Side-chain substitutions at an antibody interface with a DUF2187 protein

The site on this target, a DUF2187 domain-containing protein from Clostridia, poses a problem of mixed chemistry. Methionines and a tyrosine offer nonpolar surface, while nearby asparagines, charged side chains and exposed backbone need hydrogen-bond partners when water is displaced. The binder is an antibody Fv with heavy and light chains. All structures and binding effects described here are computed, and none is measured.

Target sequence: MAREMEFRMERDGLIQAGDHVELKEDTANTMAGIMYYYTIKDAIAMSNNTKKKLHRFDGTVKSIEASESYWTVTVEIEE

Starting Fv: VH: QVQLVQSGAEVKKPGASVKVSCKAFGYIFTDQDMHWVRQAPGQGLEWVGWIGLDDGETNYAQKFQGRVTMTRDTSISTAYMELSRLRSDDTAVYYCARHSYSFPFTAIWGQGTMVTVSS VL: DIQMTQSPSSVSASVGDRVTIACRASESVSILFNWYQQRPGKAPQLLIYAKEFLKSGVPSRFSGSGSGTDFTLTINSLQPEDFATYYCQQDDYGMWTFGGGTKLEIK

Here is the predicted structure of the unmutated complex.
């Protein structure tokens, strides 16, 4: 089943739509308990926190949308 | 655009109380917690505690338990930190700050409020 | 609670030097580990979040590394504007801890 995940990217030009990317999982000690963050390897891009773990740590960049000071990367993950 | 603006400098005597305000602009005030951090002259940063701006829940560093009270007024987007039974070693710049680990990943600090405690 | 030990407490360096600043936690910290820069008379400013992520607008001569208990901030080719105090910081279930700071001064 496909899952889409958004990442905030702090630098342009490191990845593009259509790229295959690998993800790294990290834990966060939050007031809501332990949550997970995912980062795109070789890019300066991190997901929002989540309690729903990924089963697969790679995906395809679906889109990159520019904002004033950052980029929103959408990755499609086949879990 | 997003900004935290604090109340002006205060001079107090030992044994008094001080209440510092922190007004937020340019975002939804209750979306995040507000932290307070102080810095004595020539010293490092010391966390005082936080307040949940939506529900008013607080958590204070052990050192300040019993002397600090954090409150907020959501109608004017303002957080407050009150420190009682002041002593000379409470002389410091007091900052309000928020650090978001949700989108957007931002850290916003007030300009600081100098509180001087002297006899 | 997690204690953060930062070293050195001060360093004297020249423009163009490479400087490393260490931060050691008393226990393993989560991804919520940051570096701040503070210029004299100013509020701290976020430099690096989530251990290694350079905030937008921060020059690439800054880098963060480390995991678990041991973290390093590196500044390659120091510039005049880099002379400031640097703090590591971690967030553990909403409780913040700062390192003692490292003052970087012109030699």

Numbering is sequential along each chain and follows no antibody scheme. Each variant is built on the running best, initially the starting Fv.

In CDR-H3, F to L at heavy position 103 leaves predicted binding about as it is. The phenylalanine lies against target E6, R8, S47 and N48. Leucine trades E6 for M46 and adds a backbone hydrogen bond to N48, while the backbone of heavy Y101 gains one to target N49. Either hydrophobic side chain seems to suit this patch, and the mutation is not kept.

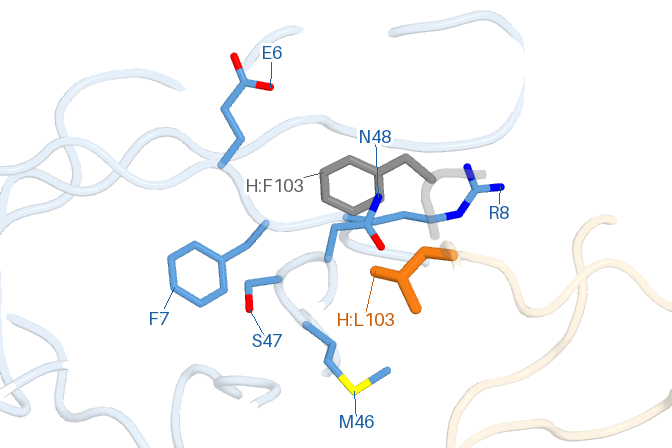
F to L at heavy position 103 near target R8, M46, S47 and N48, with the old side chain gray, the new one orange and target residues blue. Only one of the repeated predictions is pictured each time, with dashes for its possible hydrogen bonds; some don't hold up in repeat predictions, and the text doesn't count them.

The variant with S to T at light position 30, in CDR-L1, is predicted to underperform the running best. Serine contacts target A28 and N29 and hydrogen-bonds to the N29 backbone, whereas threonine only grazes T27 and A28. Heavy Y101 and F105 also lose contacts with target Y37. In this background, the added methyl group may shift how the loop sits. Serine stays.

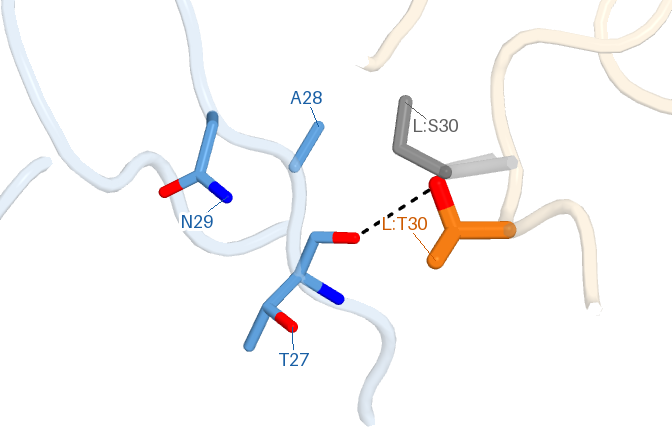
S to T at light position 30, with target T27, A28 and N29.

With S to R at light position 56 and G to P at light position 94, modelled binding is about the same as for the running best. In CDR-L2, arginine keeps the backbone hydrogen bond to target E10 but exchanges serine's other bonds, to E10 and the S69 backbone, for packing against S69 and W71. In CDR-L3, proline gives up glycine's faint contact with target M31, which light Y93 now reaches. Gains and losses may cancel, and neither mutation is retained.

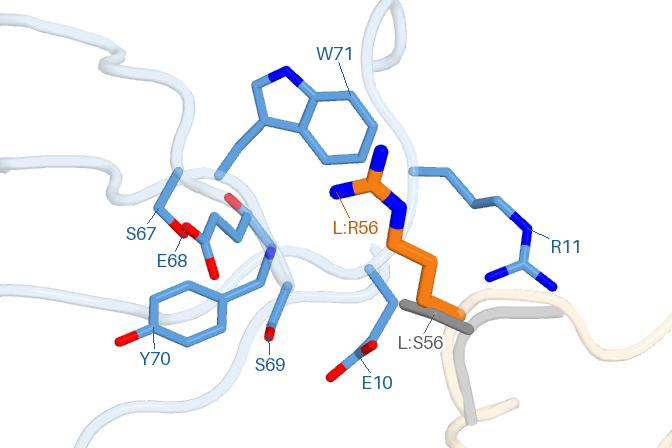
S to R at light position 56, with target E10, S69 and W71.

According to the prediction, the variant with P to D at heavy position 104 binds much like the running best. Proline rests against target R8, and aspartate adds a salt bridge to that contact. The cost of desolvating the charges may offset their attraction. Proline remains.

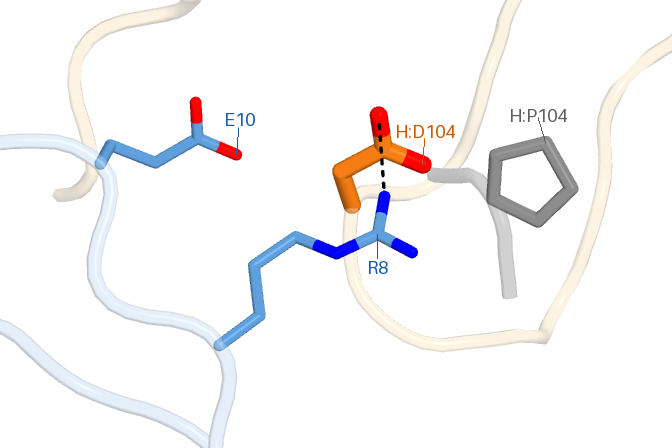
P to D at heavy position 104 near target R8 and E10, with the old binder superposed on the new pose.

In CDR-L3, Y to I at light position 93 has little effect on computed binding. Tyrosine touches target N29 and G33 and pairs with N29 backbone to backbone. Isoleucine meets N29 and M31 without that bond, and heavy F105 loses target Y37. The new nonpolar contact may compensate, but the mutation is not adopted.

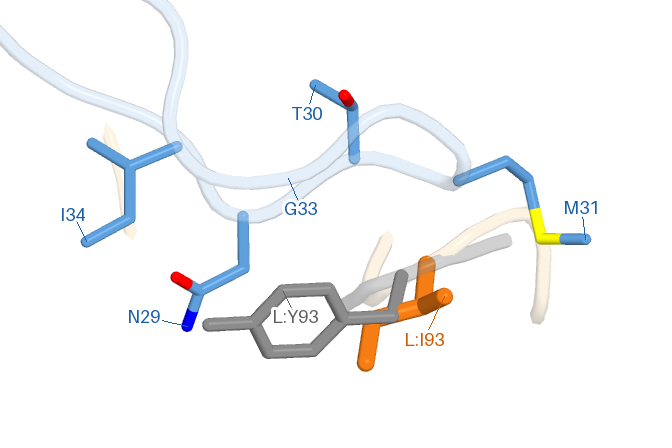
Y to I at light position 93, with target N29, M31 and G33.

The variant with L to W at light position 32 falls far below the running best in predicted binding. This CDR-L1 leucine sits against target A28. The tryptophan variant yields no reliable pose, so its contacts cannot be read, although the indole may simply be too large for the space. Leucine is retained.

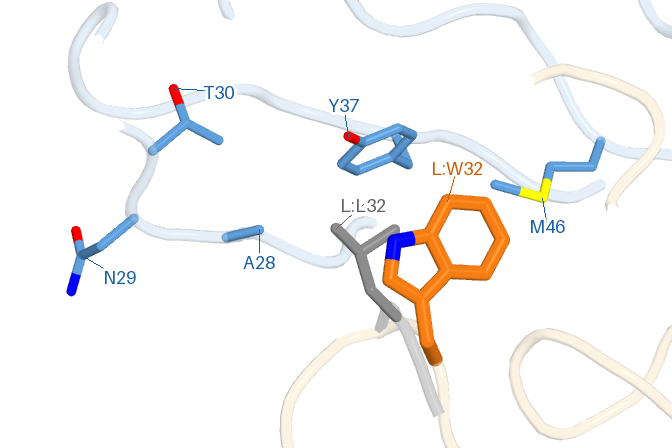
L to W at light position 32, with target A28, T30 and Y37.

With T to L at heavy position 106, predicted binding is stronger than for the running best. Neither residue contacts the target consistently, so the effect appears indirect, perhaps through the shape of CDR-H3. Heavy S102 gains a backbone-to-backbone hydrogen bond with target N49, and heavy Y101 reaches target T30. Meanwhile, heavy F103 loses target R8 and S47, and heavy F105 loses target Y37. This variant becomes the running best.

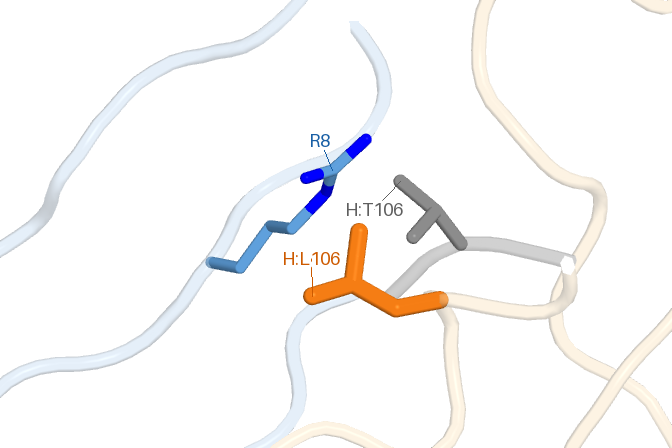
T to L at heavy position 106, with target R8.

The prediction for S to K at light position 56 is binding on a par with the running best. Lysine preserves the backbone bond to target E10. It replaces serine's other contacts with E10 and S69 by a hydrogen bond to the E68 backbone and packing against W71, apparently an even exchange. Serine stays.

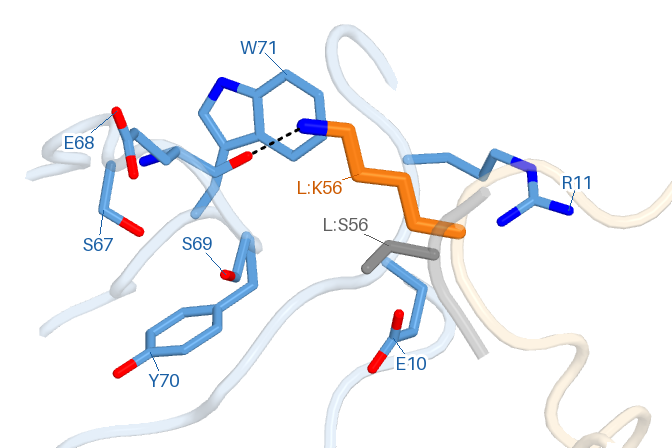
S to K at light position 56, with target E10, E68, S69 and W71.

In CDR-H3, S to F at heavy position 102 weakens predicted binding. Serine hydrogen-bonds to target N49 through both backbone and side chain, while phenylalanine loses both bonds and leans on target M35. The hydrophobic contact probably fails to repay the lost backbone pairing, and the mutation is dropped.

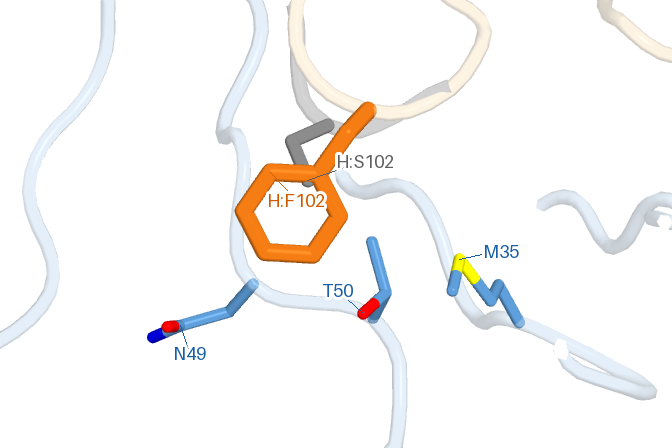
S to F at heavy position 102, with target M35, N49 and T50.

The variant with D to Y at heavy position 33, in CDR-H1, is computed to outperform the running best. Both residues contact target M31, so no new partner explains the gain. An aromatic ring is plausibly a better neighbour for the methionine thioether than a carboxylate, which is costly to shield from water. Tyrosine is carried forward alongside heavy L106.

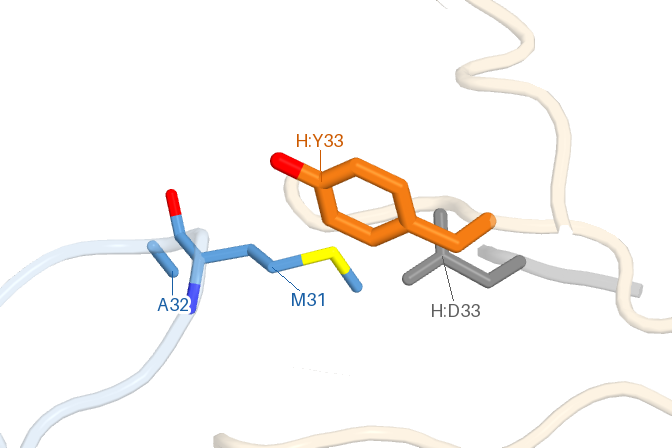
D to Y at heavy position 33, with target M31 and A32.

With S to G at heavy position 102, expected binding is about level with the running best. Glycine maintains serine's backbone pairing with target N49, and heavy P104 gains contact with target M46. This suggests that the main chain matters more here than the hydroxyl. The running best is unchanged.

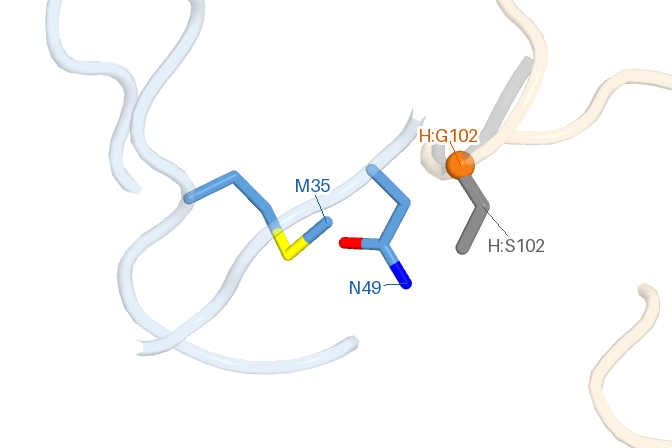
S to G at heavy position 102, with target M35 and N49.

According to the prediction, the variant combining W to F at heavy position 50 with S to Q at light position 56 binds worse than the running best. The smaller CDR-H2 ring still meets target M31. Glutamine stays against target S69 but loses serine's hydrogen bonds to R8, E10 and the S69 backbone. That loss is a plausible cause, though neither mutation is tested alone. Both are discarded.

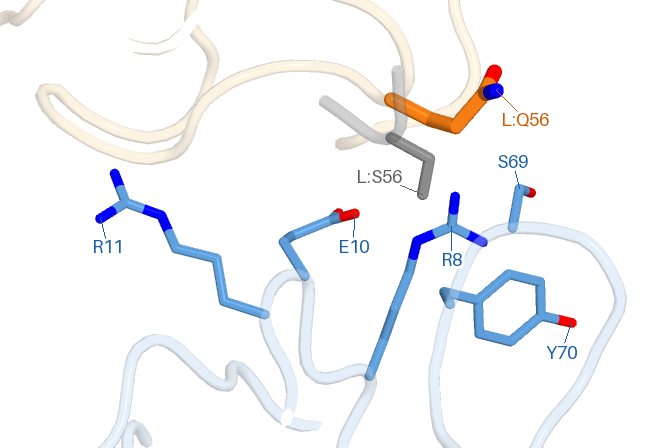
S to Q at light position 56, with target R8, E10 and S69.

In the framework, Y to N at light position 49 greatly weakens predicted binding. Tyrosine lies against target E10 and hydrogen-bonds to it. Asparagine only brushes target M46, and light I31 loses its own contact with that methionine. The amide can donate hydrogen bonds but is probably too short to reach the glutamate. Tyrosine stays.

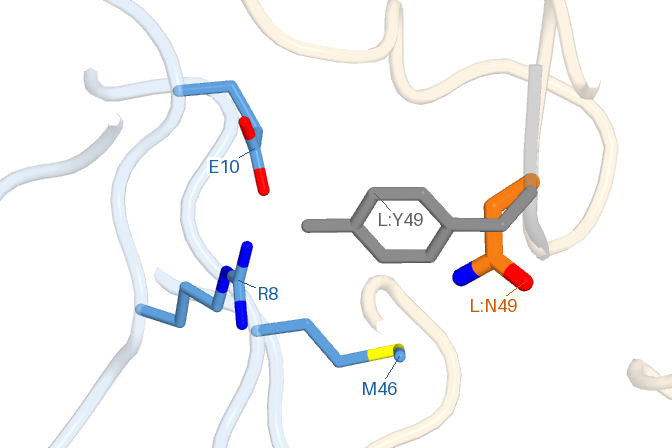
Y to N at light position 49, with target R8, E10 and M46.

The variant with S to L at heavy position 102 and Y to Q at light position 49 is predicted to underperform the running best by a wide margin. Leucine keeps the backbone pairing with target N49 and adds contact with M35. Glutamine loses target E10 and finds no stable partner, and heavy Y101 loses its backbone bond to target Y37. The asparagine result points to the missing tyrosine as the likelier cause, without excluding an effect of leucine. Neither mutation is kept.

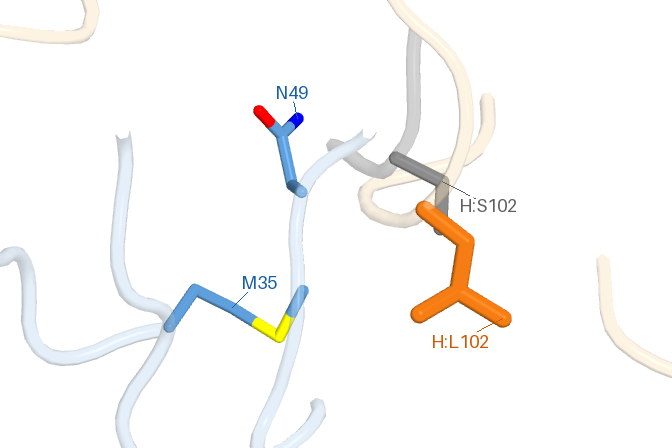
S to L at heavy position 102, with target M35 and N49.

With E to S at light position 52, modelled binding is about the same as for the running best. This CDR-L2 glutamate forms a salt bridge with target K24 in the starting complex, but in the running best it merely skims I44. Serine makes no lasting contact, and there seems to be little to lose. Glutamate remains.

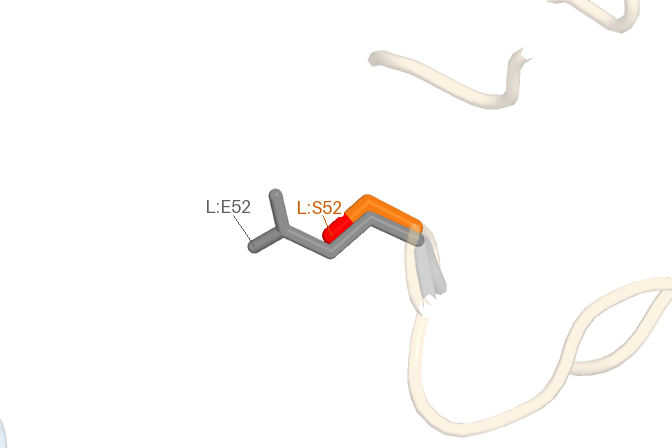
E to S at light position 52, with no target residue near enough to be drawn.

According to the prediction, the variant with S to T at light position 30 and F to I at light position 53 binds better than the running best. The serine by now only grazes target T27 and A28, and threonine settles against A28 and N29. In CDR-L2, phenylalanine covers target T39, I44, A45 and M46, whereas isoleucine meets A43 and M46. Light E52 and S56 gain packing against target A43 and E10, respectively, and light Y93 gains a hydrogen bond to target N29. The smaller hydrophobe may let the light chain seat differently. However, threonine alone is unfavorable in the starting background and isoleucine is not tested alone, so neither can take the credit. Both are kept.

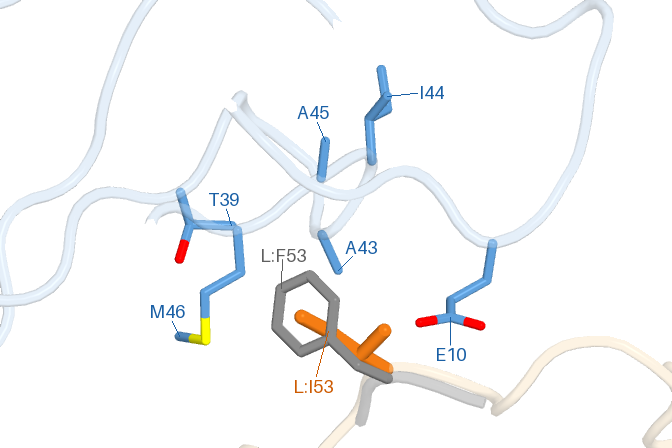
F to I at light position 53, with target T39, A43, I44, A45 and M46.

This variant is the best overall, carrying heavy Y33 and L106 and light T30 and I53. Its predicted binding is far better than that of the starting Fv, and its interface is modelled with confidence.

Final Fv: VH: QVQLVQSGAEVKKPGASVKVSCKAFGYIFTDQYMHWVRQAPGQGLEWVGWIGLDDGETNYAQKFQGRVTMTRDTSISTAYMELSRLRSDDTAVYYCARHSYSFPFLAIWGQGTMVTVSS VL: DIQMTQSPSSVSASVGDRVTIACRASESVTILFNWYQQRPGKAPQLLIYAKEILKSGVPSRFSGSGSGTDFTLTINSLQPEDFATYYCQQDDYGMWTFGGGTKLEIK

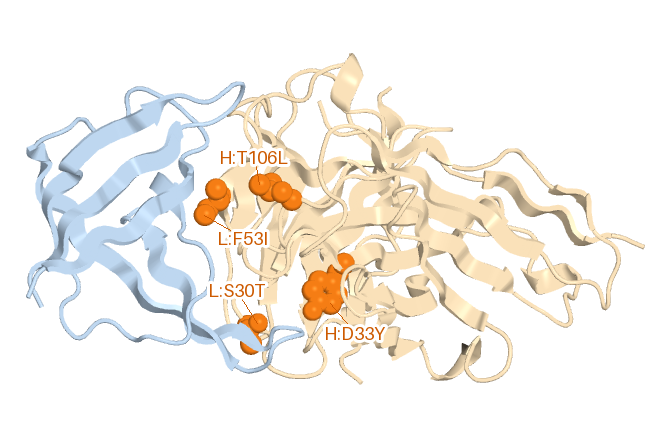
The whole final complex, with the target pale blue, the binder pale orange and side chains that differ from the start as orange spheres.

Against this target, the predictions favor aromatic side chains around target M31, supplied by heavy Y33, W50 and H99. They favor hydrophobic cover for target Y37 and M46, from heavy positions 103 to 105 and light I31, L32, A50 and I53. Leucine is preferred to threonine at heavy position 106, which touches target R8 in the final model. Light T30 and I53 are supported only as a pair.

The favored polar contacts are a tyrosine at light position 49 reaching target E10, a residue at light position 56 that preserves the backbone bond to the same glutamate, and a small residue at heavy position 102 pairing with the target N49 backbone. Light D92 and Y93 hydrogen-bond to target N29, although isoleucine is tolerated in place of that tyrosine. The predictions disfavor amide side chains at light position 49, tryptophan at light position 32 and phenylalanine at heavy position 102, and they show no clear gain from added charge at heavy position 104 or light position 56.